The target is acetyl-CoA carboxylase from Bacillota, possibly a single domain of it: MNKDLEIIEGRIELLFKRVPGTQYRINVVNDRFDHTYNFFFQSQPQHQRIKSVPLHTYQEYDLSKLERLIEKLKTYTALNIEYTGFAGQKWPNSGKSIQNKVRNDEN

The starting antibody Fv has a heavy chain (HC) and a light chain (LC), each numbered sequentially: VH: EVQLVQSGAEVKKPGESLKISCKGSGYTDTRLILGWVRQMPGKGLEWMGLIVFSISIAEYSPSFQGQVTISADKSITTAYLQWSSLKASDTAMYYCARYGRIWTPAADSWGQGTLVTVSS VL: DIVMTQTPLSSPVTLGQPASISCRSSQSLLFRKGKNYLSWLQQRPGQPPRLLIYEASKRFSGVPDRFSGSGAGTDFTLKISRVEAEDVGVYYCMQDLSSPYTFGGGTKVEIK

All structures, and all effects of substitutions on binding, are computed rather than measured.

The first variant carries LC L97Q, in CDR-L3, where leucine rests against the target's Arg18. The substitution is predicted to be neutral. Glutamine keeps that contact and adds a hydrogen bond to the Arg18 backbone, which may only repay the cost of shedding water. The starting design is retained.

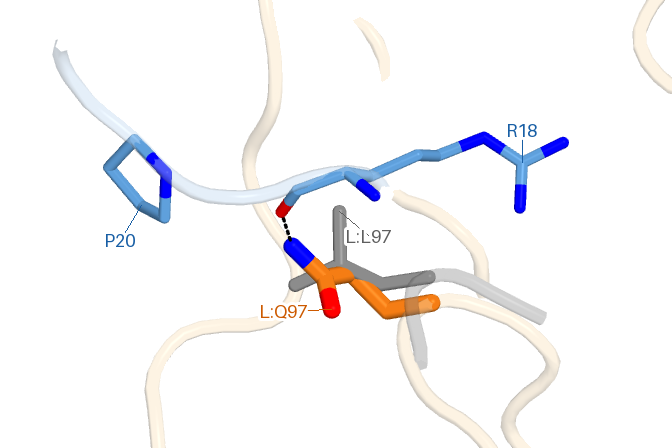
LC L97Q beside target Arg18 and Pro20, with the old side chain gray, the new one orange and target residues blue. Throughout, dashed lines are the polar contacts of just the one model drawn; the text follows the consensus of the predictions, so the two can differ.

HC R101D reverses the charge of a CDR-H3 arginine lying against target Tyr76. Computed binding goes down. The aspartate cannot be placed reliably, but it is probably too short to supply the same packing.

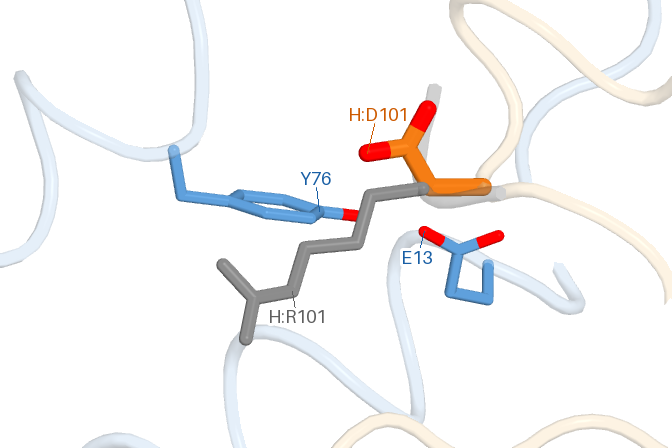
HC R101D with target Glu13 and Tyr76.

The next variant pairs HC E59R with HC W103S. Glu59, in CDR-H2, forms a salt bridge with target Lys17, while Trp103, in CDR-H3, touches target Thr77. The result is a large predicted loss, with no dependable structure. Arginine may repel Lys17 and serine offers little packing surface, but their effects cannot be separated.

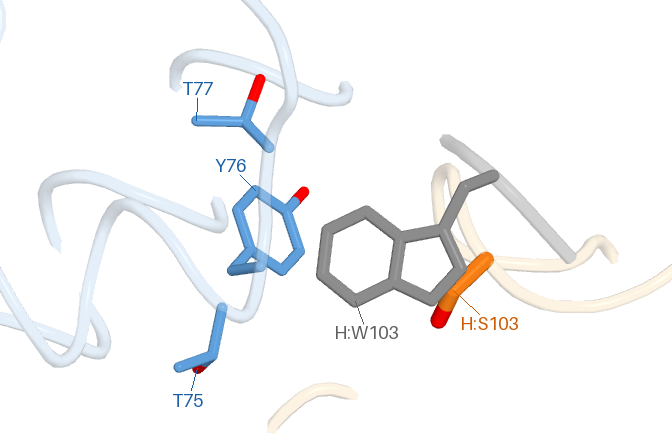
HC W103S with target Thr75, Tyr76 and Thr77.

HC Ile102, in CDR-H3, nestles against target Ile12, Glu13 and Phe16, and its backbone hydrogen-bonds to Glu13 and Arg18. With HC I102D, computed binding stays about level. Aspartate gives up those contacts for a salt bridge with Arg18, apparently an even trade, and isoleucine stays.

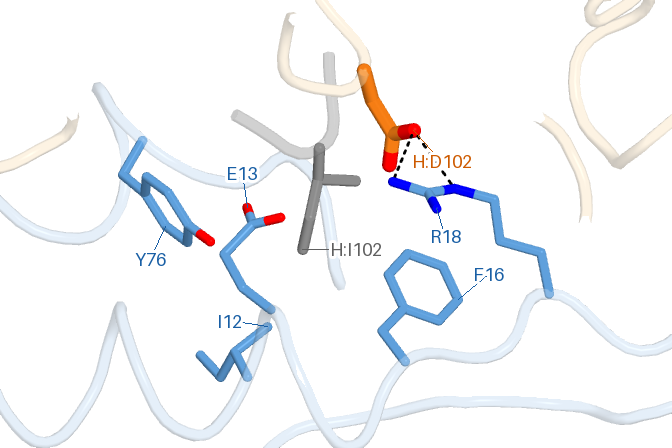
HC I102D with target Ile12, Glu13, Phe16 and Arg18.

LC F31L removes a CDR-L1 ring that contacts target Phe16, Arg18, Val19, Pro20 and Tyr24. It is predicted to impair binding severely. The new contacts are uncertain, but leucine is also hydrophobic, so the size and flat face of the ring probably matter here.

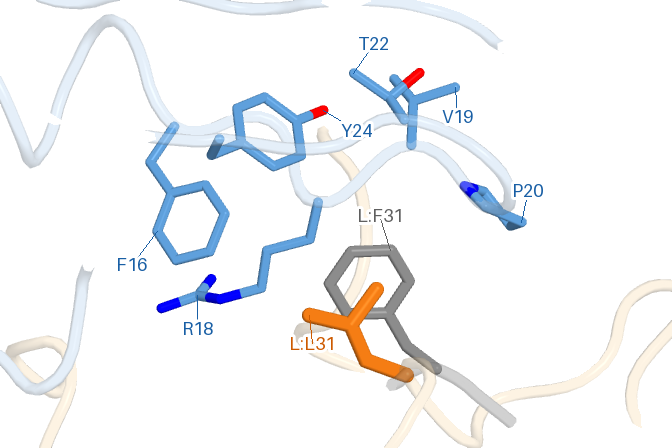
LC F31L with target Phe16, Arg18, Pro20 and Tyr24.

HC W103F puts a smaller aromatic in place of the tryptophan on target Thr77. The predicted effect is negligible. Phenylalanine reaches target Phe16, Tyr76, Thr77 and Leu79, while LC Phe31 loses touch with target Pro20. These shifts may offset each other, and the substitution is not kept.

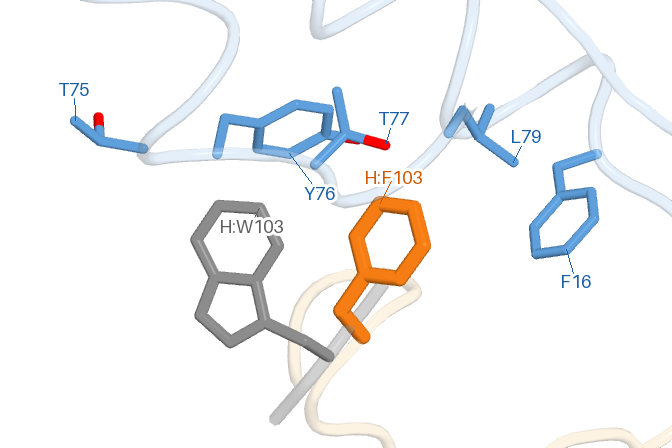
HC W103F with target Phe16, Tyr76, Thr77 and Leu79.

Another variant combines HC T30I, HC E59Q, LC F31L and LC L97I. Thr30, in CDR-H1, grazes target Glu6, Glu59 pairs with target Lys17, and Phe31 and Leu97 both lean on the target's Arg18 loop. Computed binding goes down sharply, and no trustworthy model emerges. LC F31L, damaging alone, could be enough to explain this, although removing the charge opposite Lys17 may contribute.

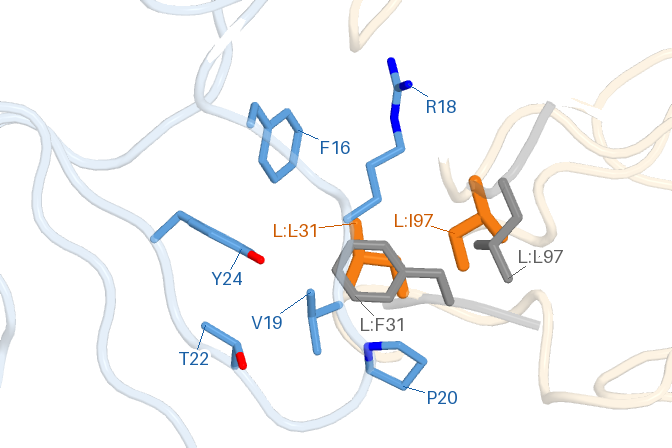
LC F31L and LC L97I with target Phe16, Arg18, Pro20 and Tyr24.

HC I57Y enlarges a CDR-H2 side chain that sits against target Leu14. This is predicted to be strongly deleterious. The tyrosine's position is unresolved, but its bulky, rigid ring may not fit beside the target helix.

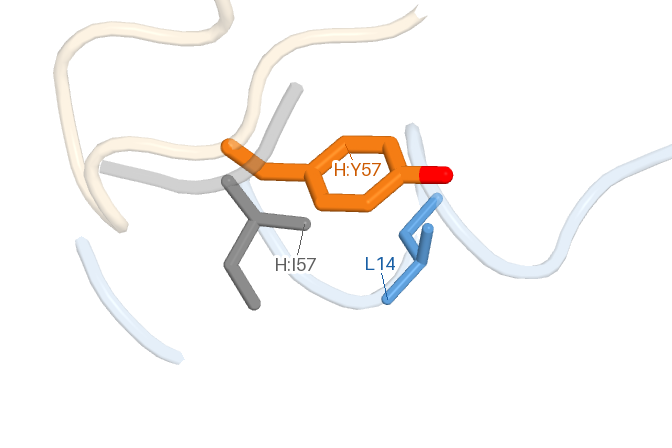
HC I57Y with target Leu14.

LC S98Q lengthens a CDR-L3 serine that has no lasting contact with the target. Computed binding goes up, making this the best design so far. Glutamine hydrogen-bonds to the backbone of target Arg18, probably thanks to its longer reach. Elsewhere, LC Ser99 gains a hydrogen bond to target Lys17 and HC Ile102 meets target Tyr76, while LC Phe31 slips off target Val19 and Pro20.

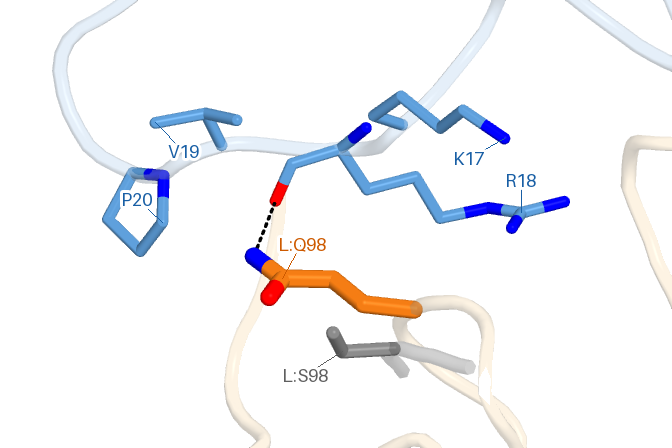
LC S98Q with target Lys17, Arg18, Val19 and Pro20.

On that background, LC R32K exchanges a CDR-L1 arginine that only brushes target Tyr24 and Leu79. Predicted binding hardly moves, so arginine remains. Lysine skims target Thr22 and Gln23, and LC Tyr37 gains a hydrogen bond to target Arg18. Keeping the same charge at the rim of the interface plausibly changes little.

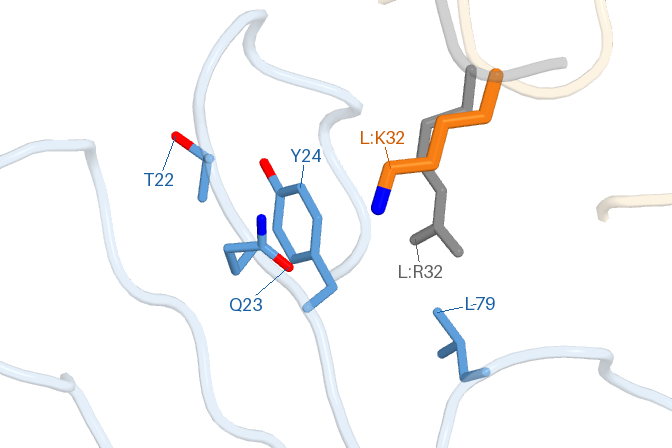
LC R32K with target Thr22, Gln23, Tyr24 and Leu79.

HC P105W and LC L97W introduce tryptophans near target Arg18. Pro105, in CDR-H3, lightly touches that arginine, while Leu97 lies against it and now hydrogen-bonds to it through the leucine backbone. The predicted effect is strongly negative, and the bound geometry is unclear. The large rings may crowd Arg18, or losing proline may reshape CDR-H3.

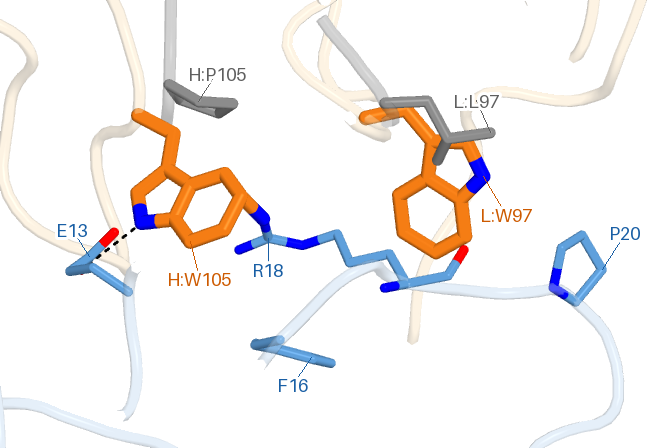
LC L97W and HC P105W with target Glu13, Phe16, Arg18 and Pro20.

HC A106Q is tried together with LC R32D. Ala106, in CDR-H3, makes no stable target contact, and Arg32 just reaches target Tyr24 and Leu79. The pair brings a predicted gain, and both join the best design so far. Neither new side chain engages the target steadily, so direct contacts do not explain the result. Among the shifts elsewhere, HC Arg31 settles against target Glu9, HC Trp103 replaces HC Ile102 on target Tyr76, and LC Gln98 moves its hydrogen bond to the backbone of target Lys17. A more negative CDR-L1 might suit the target's basic loop, but neither substitution is tested alone.

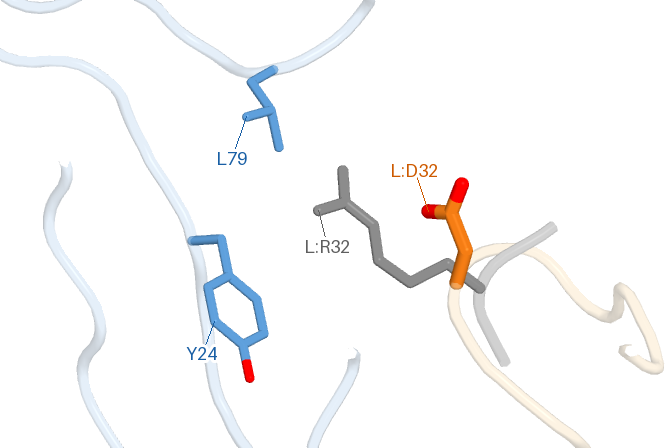
LC R32D with target Tyr24 and Leu79.

Next come HC S54I and LC Y37G. Ser54, in CDR-H2, touches target Glu6 and hydrogen-bonds to its backbone, while Tyr37, in CDR-L1, flanks target Arg18. A steep predicted loss follows, without a reliable model of the complex. Isoleucine lacks the hydroxyl for that bond and glycine removes the ring entirely, so either could be responsible.

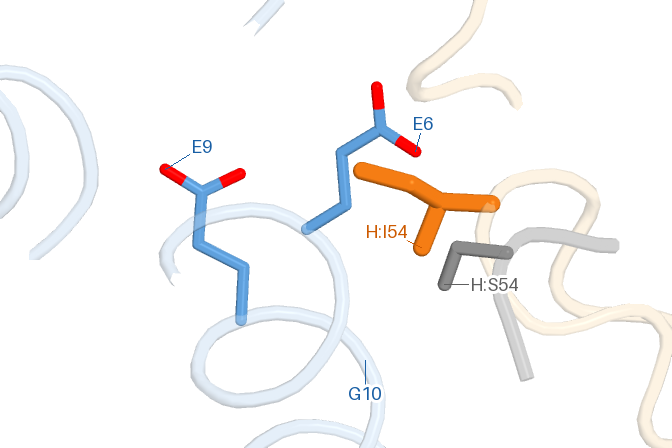
HC S54I with target Glu6, Glu9 and Gly10.

HC I102M revisits the isoleucine on target Ile12, Glu13 and Phe16. It is predicted to be neutral and is not adopted. Flexible methionine keeps Ile12 and Phe16 and extends to target Tyr76, Thr77 and Leu79, while LC Gln98 regains its bond to target Arg18. However, HC position 102 loses its backbone hydrogen bonds and HC Trp103 leaves Leu79, which may cancel the benefit.

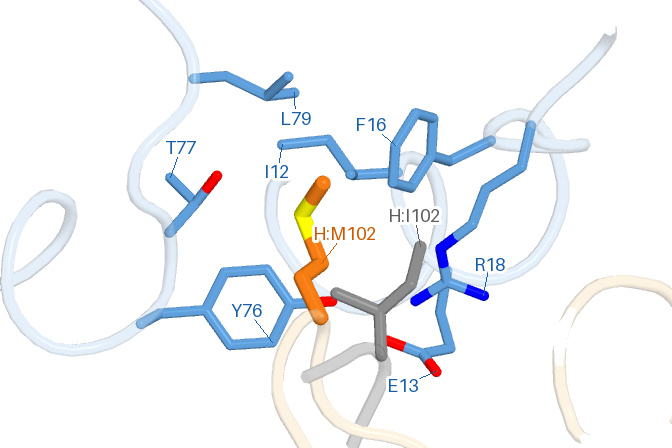
HC I102M with target Ile12, Phe16, Tyr76, Thr77 and Leu79.

A broader variant combines HC I57E, HC I102M, HC W103K and LC K33D. Beforehand, Ile57 touches target Leu14, Ile102 lies on target Ile12, Glu13 and Phe16, and Trp103 covers target Phe16, Tyr76, Thr77 and Leu79. Lys33, in CDR-L1, has no consistent target partner. The combination is predicted to improve binding and becomes the best design so far.

HC Met102 now occupies the patch that tryptophan covered, and HC Glu57 still touches Leu14, presumably through its methylene groups. HC Lys103 and LC Asp33 make no persistent target contact. HC Arg101 leaves Tyr76 and hydrogen-bonds with Glu13, though it approaches the like-charged target Lys17, to which LC Gln98 loses its bond. Since methionine alone is neutral, the gain probably depends on its companions, perhaps through a rearranged CDR-H3 or added negative charge.

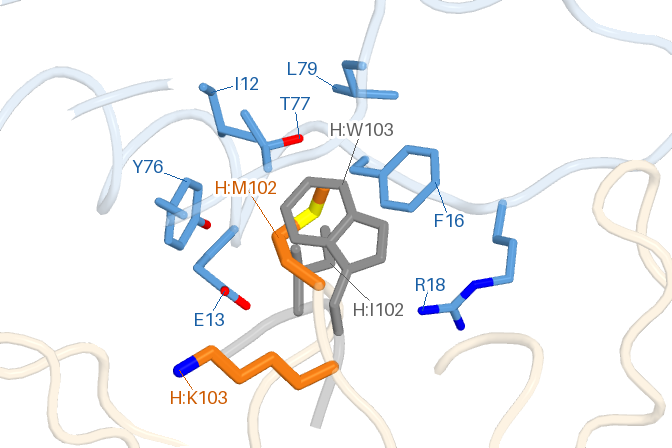
HC I102M and HC W103K with target Ile12, Phe16, Tyr76, Thr77 and Leu79.

HC M102I, LC D32R and LC Q98S restore earlier residues, alongside LC F31Y. In the best design so far, Met102 spans the target patch around Phe16 and Tyr76, and Phe31 covers the target's Arg18 loop and Tyr24. Asp32 and Gln98 are now modelled hydrogen-bonding to the backbones of target Gly21 and Arg18, respectively. Computed binding goes down, and the variant is set aside.

Isoleucine reaches only target Tyr76 and Thr77, and tyrosine only target Phe16 and Arg18. LC Arg32 bonds to target Gln23 and LC Ser98 to the backbone of target Lys17, while LC Asp96 loses its backbone bond to Arg18. Thinner packing is a plausible cause, although no single substitution can be blamed.

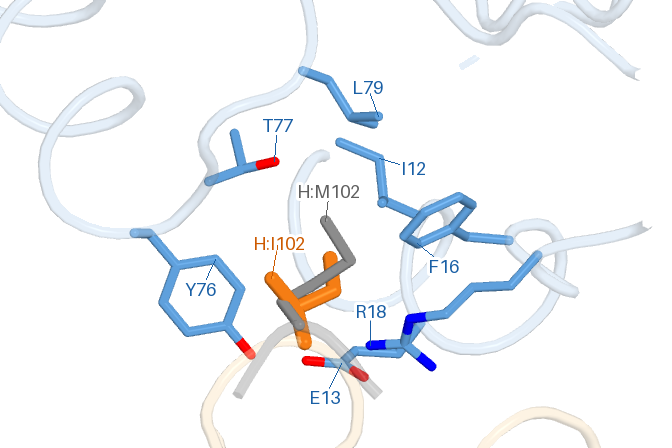
HC M102I with target Ile12, Phe16, Tyr76, Thr77 and Leu79.

The best design overall carries HC I57E, I102M, W103K and A106Q with LC R32D, K33D and S98Q. Its interface is modelled with confidence, and its predicted binding is far better than that of the start.

Its sequence is: VH: EVQLVQSGAEVKKPGESLKISCKGSGYTDTRLILGWVRQMPGKGLEWMGLIVFSISEAEYSPSFQGQVTISADKSITTAYLQWSSLKASDTAMYYCARYGRMKTPQADSWGQGTLVTVSS VL: DIVMTQTPLSSPVTLGQPASISCRSSQSLLFDDGKNYLSWLQQRPGQPPRLLIYEASKRFSGVPDRFSGSGAGTDFTLKISRVEAEDVGVYYCMQDLQSPYTFGGGTKVEIK

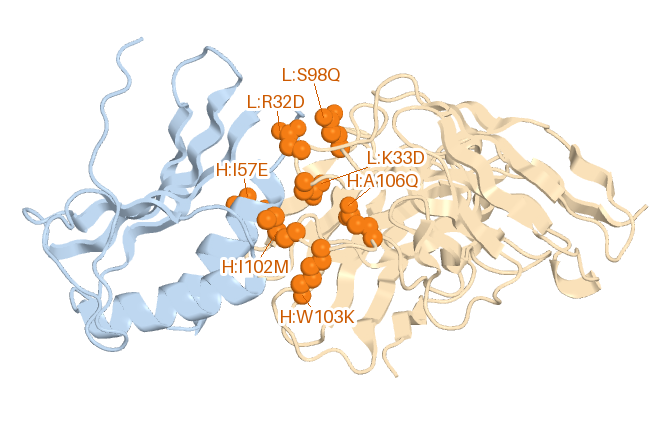
The final complex, with the target pale blue, the binder pale orange and side chains that differ from the start as orange spheres.

Against this target, the predictions favor a binder that surrounds the Arg18 loop: phenylalanine at LC 31, packing from LC Tyr37 and Leu97, and a glutamine at LC 98 that reaches the target backbone. CDR-H3 covers the largely hydrophobic patch of target Ile12, Phe16, Tyr76, Thr77 and Leu79. Methionine at HC 102 can do this without an aromatic at HC 103, and arginine is preferred to aspartate at HC 101.

Along the target helix, the favored design keeps the hydroxyl of HC Ser54 at Glu6 and the aliphatic HC Val52 and Ile55 on Gly10 and Leu14. Salt bridges join HC Arg31 to target Glu9 and HC Glu59 to target Lys17. Acidic residues at LC 32, LC 33 and HC 57 accompany predicted gains, though only in combinations.

The predictions argue most clearly against leucine at LC 31 and tyrosine at HC 57. With less certainty about the individual cause, they also disfavor crowding target Arg18 with tryptophans, removing the negative charge at HC 59, and stripping away the HC Ser54 hydroxyl together with the LC Tyr37 ring.